# Shaping a minibinder against a bacterial 2'-5' RNA ligase family protein

A tryptophan, set just after two glycines and a proline, is the landmark of this site on a bacterial 2'-5' RNA ligase family protein. The starting binder, 63 residues long, met the site with two helices and the acidic loop between them. Every structure and outcome here was computed, and none was measured.

Target: MTDPLIVTLEADALSQARFDAARERWFPAARNFVPAHVTLFHQLPGDRVGAVAERLAHVTAATPAPPFRVVSVMPLGRGAAYRLEMPALGPLRSRISDGFEIVPQDRGAQRPHVTVQNKVSPEEAKATMRTLQAGFVPWDGHGTALRLWWYRGGPWEAAGRHAFAERETPTAAAATR

Starting binder: MEALFEFLTSLELEDLYELYQEFMAEYFDDGLGVDAEDGDEAEEIREIKQVFDAAVEELEAQQ

A model of the two together, with the target as the first chain:
Amino acid sequence: MTDPLIVTLEADALSQARFDAARERWFPAARNFVPAHVTLFHQLPGDRVGAVAERLAHVTAATPAPPFRVVSVMPLGRGAAYRLEMPALGPLRSRISDGFEIVPQDRGAQRPHVTVQNKVSPEEAKATMRTLQAGFVPWDGHGTALRLWWYRGGPWEAAGRHAFAERETPTAAAATR
Amino acid sequence: MEALFEFLTSLELEDLYELYQEFMAEYFDDGLGVDAEDGDEAEEIREIKQVFDAAVEELEAQQ
Repeated sequence: MTDPLIVTLEADALSQARFDAARERWFPAARNFVPAHVTLFHQLPGDRVGAVAERLAHVTAATPAPPFRVVSVMPLGRGAAYRLEMPALGPLRSRISDGFEIVPQDRGAQRPHVTVQNKVSPEEAKATMRTLQAGFVPWDGHGTALRLWWYRGGPWEAAGRHAFAERETPTAAAATR
Repeated sequence: MEALFEFLTSLELEDLYELYQEFMAEYFDDGLGVDAEDGDEAEEIREIKQVFDAAVEELEAQQ
């Protein structure tokens, strides 16, 4: 009855711009309703939105910006995505989910990805994959925030943003000068 | 759907989780996404998702 909540990772500005540009180029415009994202949870309990938001706030405040590496392009059959490696993902997800009922789709070890194309023909997806693979060079990034959304049956409705703690604060890094 | 359930429950739990994640990435990468599909296709995708849910619950109960 209550709409579910979605939790996504916001990437550093350069990575996020790359992901969004790829989605703008490759994702069908009529279906491109959301920014590029890494999904942590597809379905948290919406009737507990206050508890979820408070949990995200507490976890992110105690969590340094988690690094990730974009390691490959992966096919989706009717689309394409970037595959990430993010060692902090499992521990982070565990801290968020503790005490909430987690639906089967969100259980187990998760391999993070960023979808940049979906809902096209298999032949178009294969052509996209060839293009992406030919130019692909791995790169490093980091998460900057967790975002909370309502799934309302179409475009997602923003419900919050929770910034990670800075591991290497600009003042701390500059202070060592 | 009975044949799909039998196949999914024949997997190791870790492999079932991975296959379910691949299914979700293909069909639900924008949340529940089904509203963008036609009615018959969306219903079939939702039915497949229900089979994945049941298979996960079954294998978890066996652990």

## 1. Glu18→Asp

Glu18, in the binder's second helix, had no consistent contact with the target. The variant ranked about level with the starting design and was not kept. Asp18 formed a salt bridge with the target's Arg111, but the new charge pair brought no evident benefit.

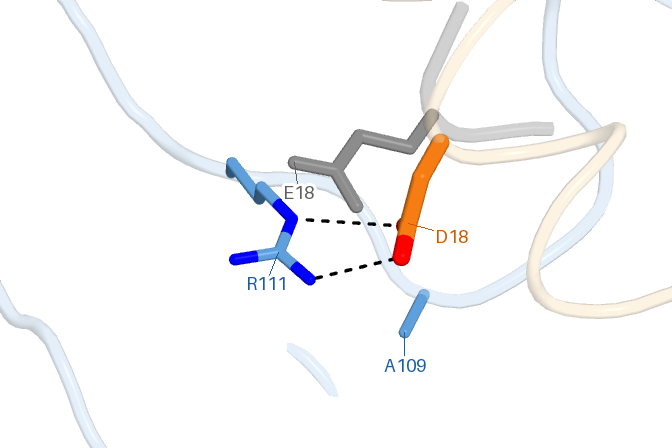
Glu18→Asp near the target's Ala109 and Arg111, with the old side chain gray, the new one orange and target residues blue. Each close-up shows one of several predicted models, with close polar atoms joined by dashes; a bond that most other predictions lack is treated as absent in the text.

## 2. Glu60→Tyr

Glu60, in the third helix, made a salt bridge with the target's Arg107. With tyrosine there, the design was predicted to bind more weakly, and the substitution was dropped. The ring lay against Arg107, but that contact probably could not replace the attraction between opposite charges.

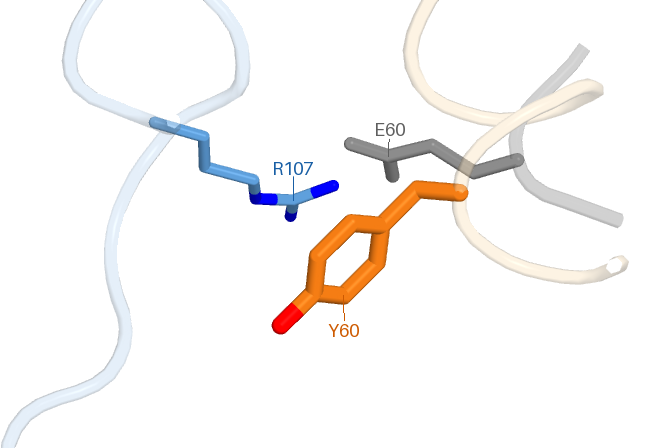
Glu60→Tyr beside the target's Arg107.

## 3. Ala25→Asp

Ala25, in the second helix, rested against the target's His113 and hydrogen-bonded through its backbone to the target's Asn118. The ranking was essentially unchanged, so alanine stayed. Asp25 kept the backbone bond but left His113. Nearby, the binder's Glu22 paired with the target's Arg111 while some packing was lost, so gains and losses may have cancelled.

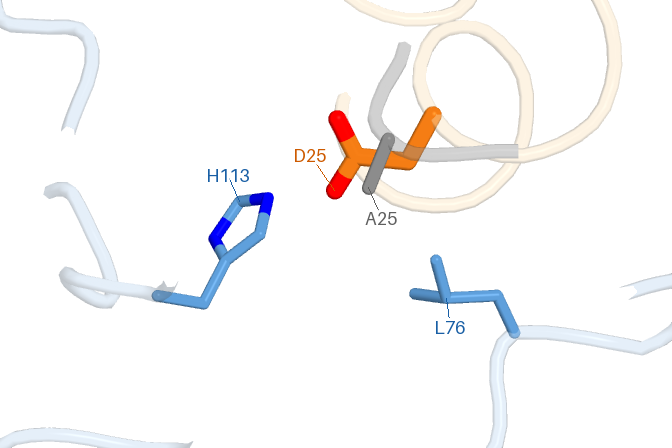
Ala25→Asp with the target's Leu76 and His113.

## 4. Lys49→Leu

From the third helix, Lys49 hydrogen-bonded to the target's Gln105. This variant underperformed in silico and was set aside. Leucine has no polar group on its side chain and made no lasting target contact, which suggests that the hydrogen bond had been useful.

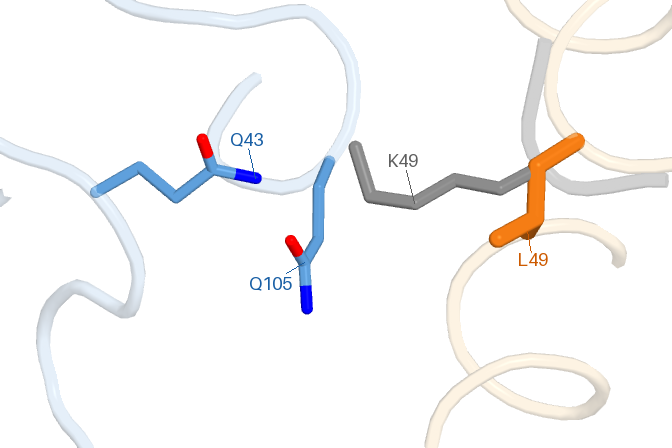
Lys49→Leu near the target's Gln43 and Gln105.

## 5. Tyr17→Phe

Tyr17, in the second helix, lay against the target's Arg107 and Gly108. Removing its hydroxyl made no appreciable difference to the ranking, and tyrosine was retained. Phe17 touched the same residues, so the ring apparently did the work.

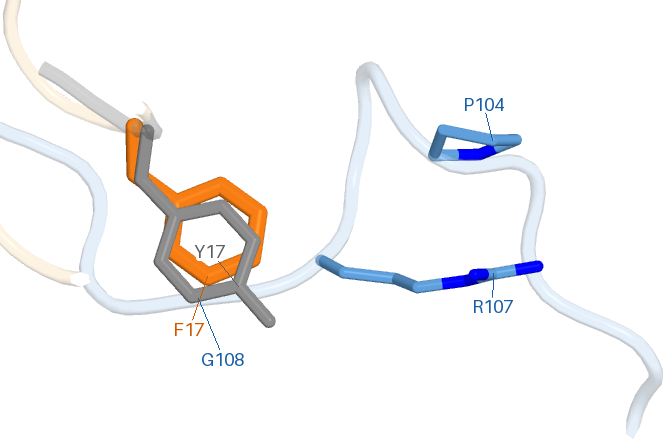
Tyr17→Phe with the target's Pro104, Arg107 and Gly108.

## 6. Asp53→Ser

Asp53, in the third helix, sat against the target's Pro104. The serine variant ranked better and became the best design so far. Ser53 kept the proline contact, while the binder shifted and its Asp29 gained a salt bridge with the target's Arg31. A small, neutral side chain may suit the nonpolar proline ring better than a carboxylate, although the shift makes the cause hard to locate.

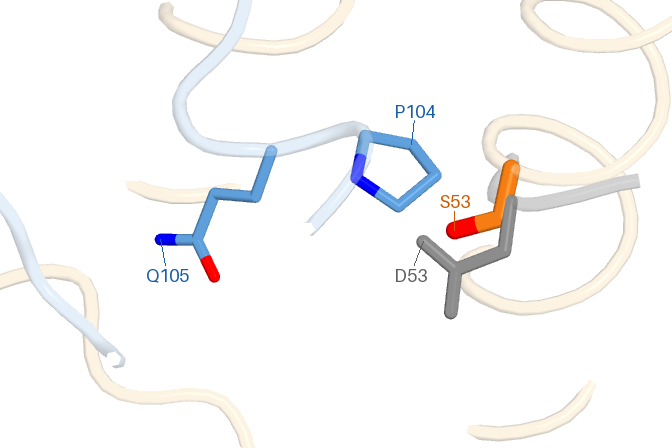
Asp53→Ser beside the target's Pro104 and Gln105.

## 7. Tyr20→Phe

The ring of Tyr20, in the second helix, covered the target's Pro104 and Gln105. Predicted binding tightened, and the substitution was carried forward alongside Ser53.

Phe20 kept both partners. The binder moved again, bringing its Met24 against the target's His42 and its Ala25 against the target's His113, while the recent Asp29 salt bridge disappeared. Burying a hydroxyl without a partner is costly, so removing it may have let the helix settle more comfortably.

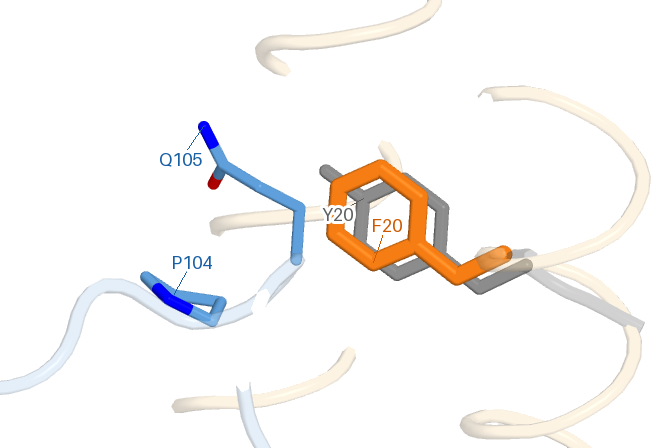
Tyr20→Phe against the target's Pro104 and Gln105.

## 8. Asp35→Phe

In the best design so far, Asp35 of the binder's loop touched the target's Tyr151 and hydrogen-bonded to it. The variant ranked far worse and was discarded. Phe35 lay against the target's Lys119 instead, and the binder shifted, losing its contacts from Met24 and Ala25 to the target's His42 and His113. Replacing a short polar group with a large ring probably disturbed the seating well beyond the loop.

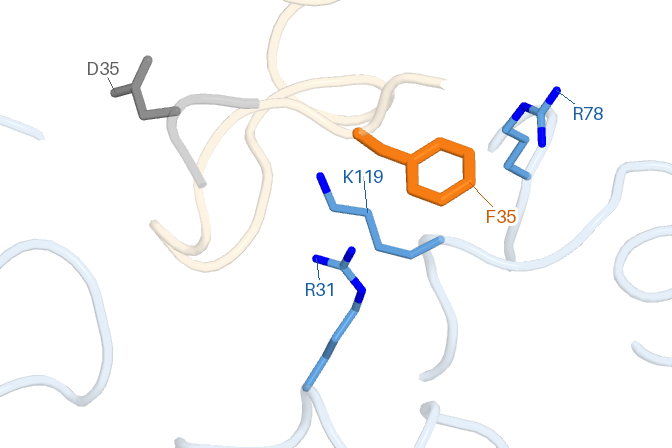
Asp35→Phe with the target's Arg31, Arg78 and Lys119, the old binder overlaid on the new pose.

## 9. Asp30→Thr + Gly33→Tyr

Both positions lay in the binder's loop. Asp30 made a salt bridge with the target's Lys119, hydrogen-bonded to its Asn118, touched its Phe27 and bonded through the backbone to its Arg23. The backbone of Gly33 also bonded to Lys119. Together the substitutions were predicted to weaken binding greatly, and neither was kept.

Thr30 contacted only the target's Trp156, and Tyr33 merely grazed the target's Lys119 and Tyr151. Losing the charge or losing glycine's flexibility could each have disrupted the loop, and the pair could not separate those explanations.

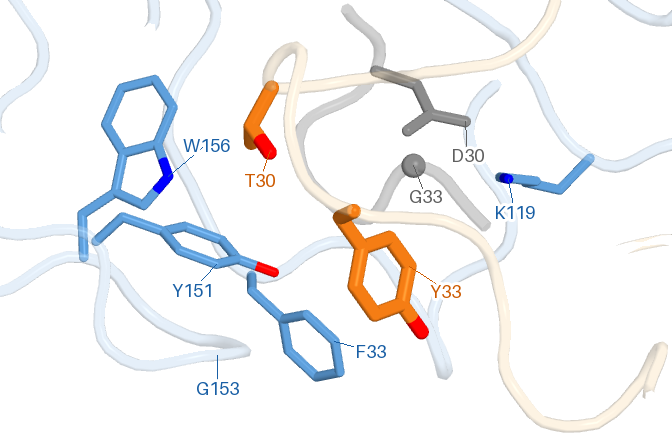
Asp30→Thr + Gly33→Tyr with the target's Phe33, Lys119, Tyr151, Gly153 and Trp156, the old binder overlaid on the new pose.

## 10. Glu26→Met

Glu26, late in the second helix, touched the target's Leu76 and made a backbone hydrogen bond to the target's Asn118. Methionine performed about equally in silico and was not adopted. It lost the leucine contact but kept the backbone bond, which may have mattered more than either side chain.

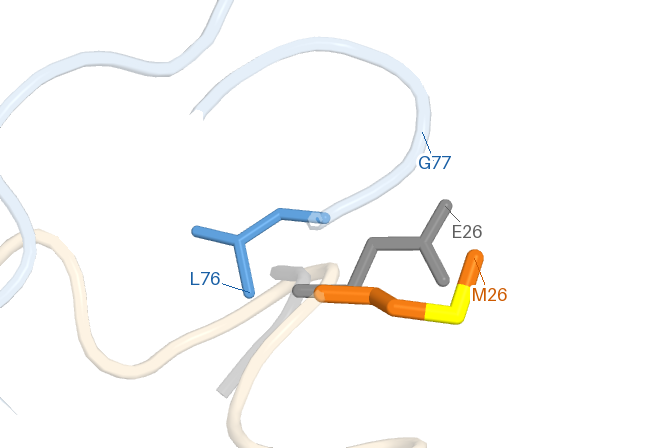
Glu26→Met near the target's Leu76 and Gly77.

## 11. Leu32→Thr + Lys49→Asn

Leu32, in the binder's loop, nestled among the target's Arg31, Phe33, Gly154 and Pro155. Lys49 by now only brushed the target's Gln105. This pair outperformed the best design so far in silico and took its place.

Thr32 fitted against the target's Phe27, Arg31 and Phe33 and hydrogen-bonded to its Lys119, while Asn49 restored a hydrogen bond to Gln105. The binder's Phe28 also reached the target's Tyr151, and its Gly31 bonded backbone to backbone with the target's Trp156. Threonine offers both a methyl and a hydroxyl, plausibly a good match for this mixed surface. The Gln105 bond echoed the lesson of variant 4, but neither substitution could be credited alone.

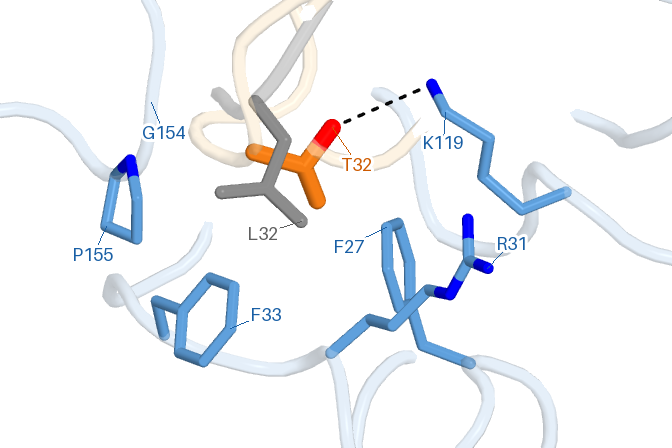
Leu32→Thr among the target's Phe27, Arg31, Phe33, Lys119, Gly154 and Pro155.

## 12. Met24→Leu + Glu60→Lys

Met24, in the second helix, contacted the target's His42 and Gln105, and Glu60 held its salt bridge with the target's Arg107. The combination ranked much worse and was rejected. Leu24 kept methionine's partners, whereas Lys60 hardly reached Arg107. Placing a positive charge beside arginine was the likelier problem, in keeping with variant 2, though leucine's branched shape may have contributed.

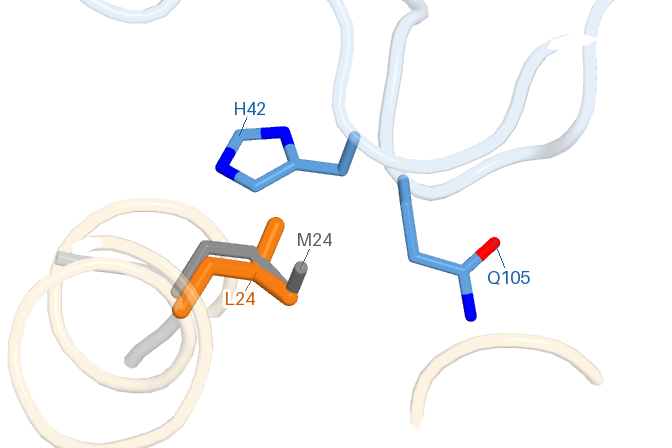
Met24→Leu beside the target's His42 and Gln105.

## 13. Asp35→Tyr

Asp35 now lay against the target's Gly153, their backbones joined by a hydrogen bond. Weaker binding was predicted for the tyrosine variant, so aspartate remained. Tyr35 lost that bond and only skimmed the target's Arg31, Lys119 and Gly153, and the binder's Glu37 came away from Lys119. As with phenylalanine, a large ring seemed to fit this part of the loop poorly.

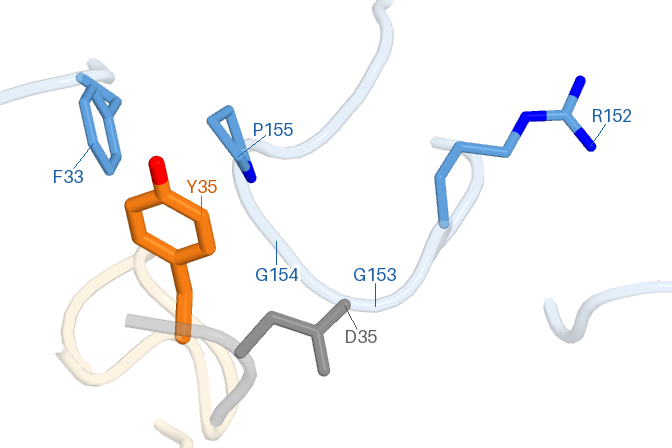
Asp35→Tyr with the target's Phe33, Arg152, Gly153, Gly154 and Pro155.

## 14. Phe20→Met + Met24→Arg

These neighbors on the second helix both touched the target's Gln105, with Phe20 also on the target's Pro104 and Met24 on its His42. The variant underperformed badly in silico and went no further.

Met20 kept the ring's partners, and Arg24 hydrogen-bonded to His42 but left Gln105. Farther away, the binder's loop lost its backbone pairing with the target's Gly153 and Trp156. Either the missing ring or the long, charged arginine might have unsettled the fit, and a new hydrogen bond did not compensate.

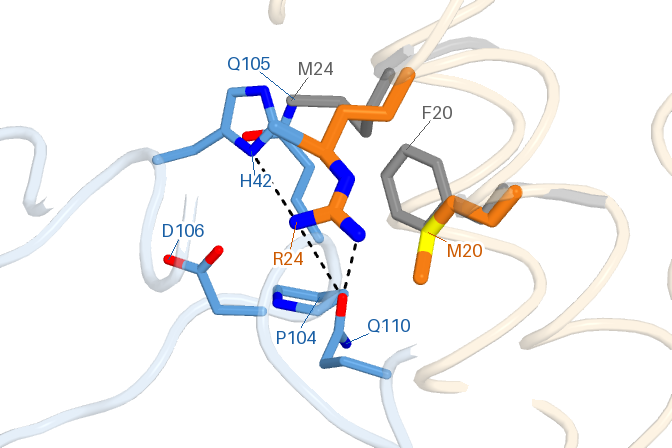
Phe20→Met + Met24→Arg with the target's His42, Pro104, Gln105, Asp106 and Gln110.

## 15. Ser53→Leu

Ser53 sat against the target's Pro104. Leucine ranked worse, and serine was retained. Leu53 still touched the proline, but the binder's Glu57 lost both its own Pro104 contact and its salt bridge with the target's Arg107. The extra bulk probably held the helix away. Since serine had also ranked above aspartate, small size appeared to count for more than hydrophobicity.

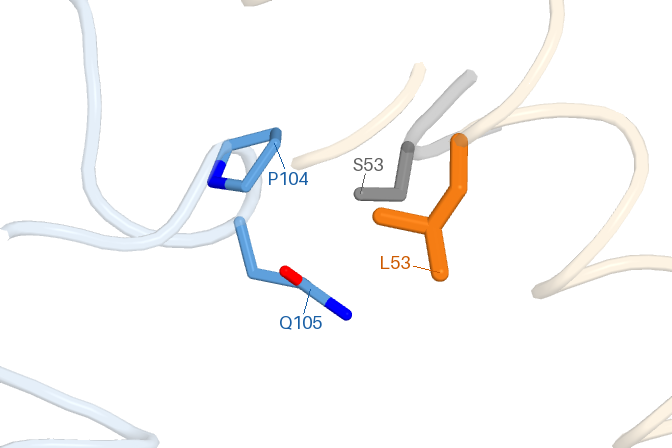
Ser53→Leu beside the target's Pro104 and Gln105.

## 16. Thr32→Asn + Asp35→Ala

In the binder's loop, Thr32 touched the target's Phe27, Arg31 and Phe33 and bonded to its Lys119, while Asp35 paired with the target's Gly153. The variant was predicted to bind more weakly and was not kept. Both new residues made only glancing contacts, and the binder's Asp29 lost its hydrogen bond to the target's His42. The loop apparently loosened, though the blame could not be divided. Alanine's smallness, at least, did not preserve the Gly153 pairing.

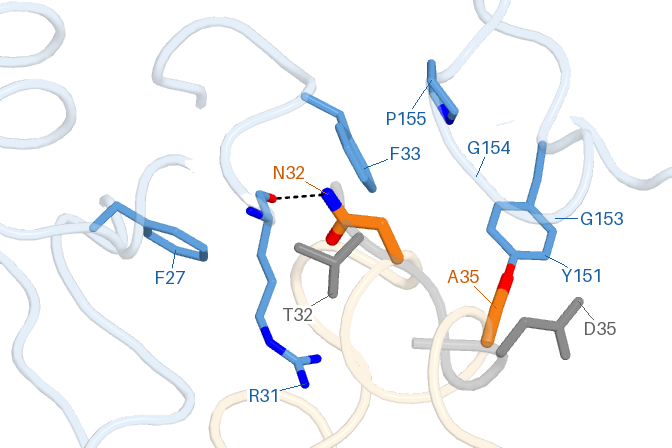
Thr32→Asn + Asp35→Ala with the target's Phe27, Arg31, Phe33, Tyr151, Gly153, Gly154 and Pro155.

## What the predictions favor

The best design overall was variant 11, carrying Tyr20→Phe + Leu32→Thr + Lys49→Asn + Asp53→Ser. It ranked far better than the start, and its interface was predicted with confidence.

Final binder: MEALFEFLTSLELEDLYELFQEFMAEYFDDGTGVDAEDGDEAEEIREINQVFSAAVEELEAQQ

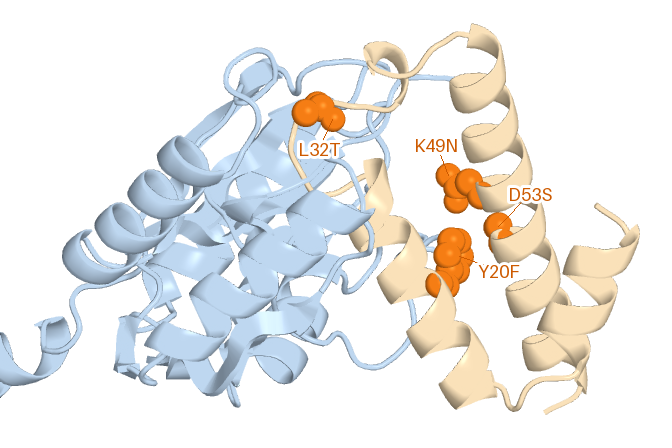
The final complex, with the target pale blue, the binder pale orange and side chains that differ from the start as orange spheres.

Around the target's Pro104 and Gln105, the predictions favored a plain aromatic ring at binder position 20, a small neutral residue at 53 and a hydrogen-bonding side chain at 49. Met24 bridged to the target's His42, although its replacements were only tested in pairs. The target's Arg107 was best met by acidic residues at binder positions 57 and 60, with either tyrosine or phenylalanine at 17. Binder positions 18, 25 and 26 tolerated the substitutions tried.

In the binder's loop, the favored arrangement had Asp29 against the target's His42 and His113, Asp30 and Thr32 engaging the target's Lys119, and backbone bonds to the target's Gly153 and Trp156. It kept glycine at 33 and aspartate at 35. The predictions argued against aromatic rings at 35, bulk at 53, leucine at 49 and loss of the negative charge at 60.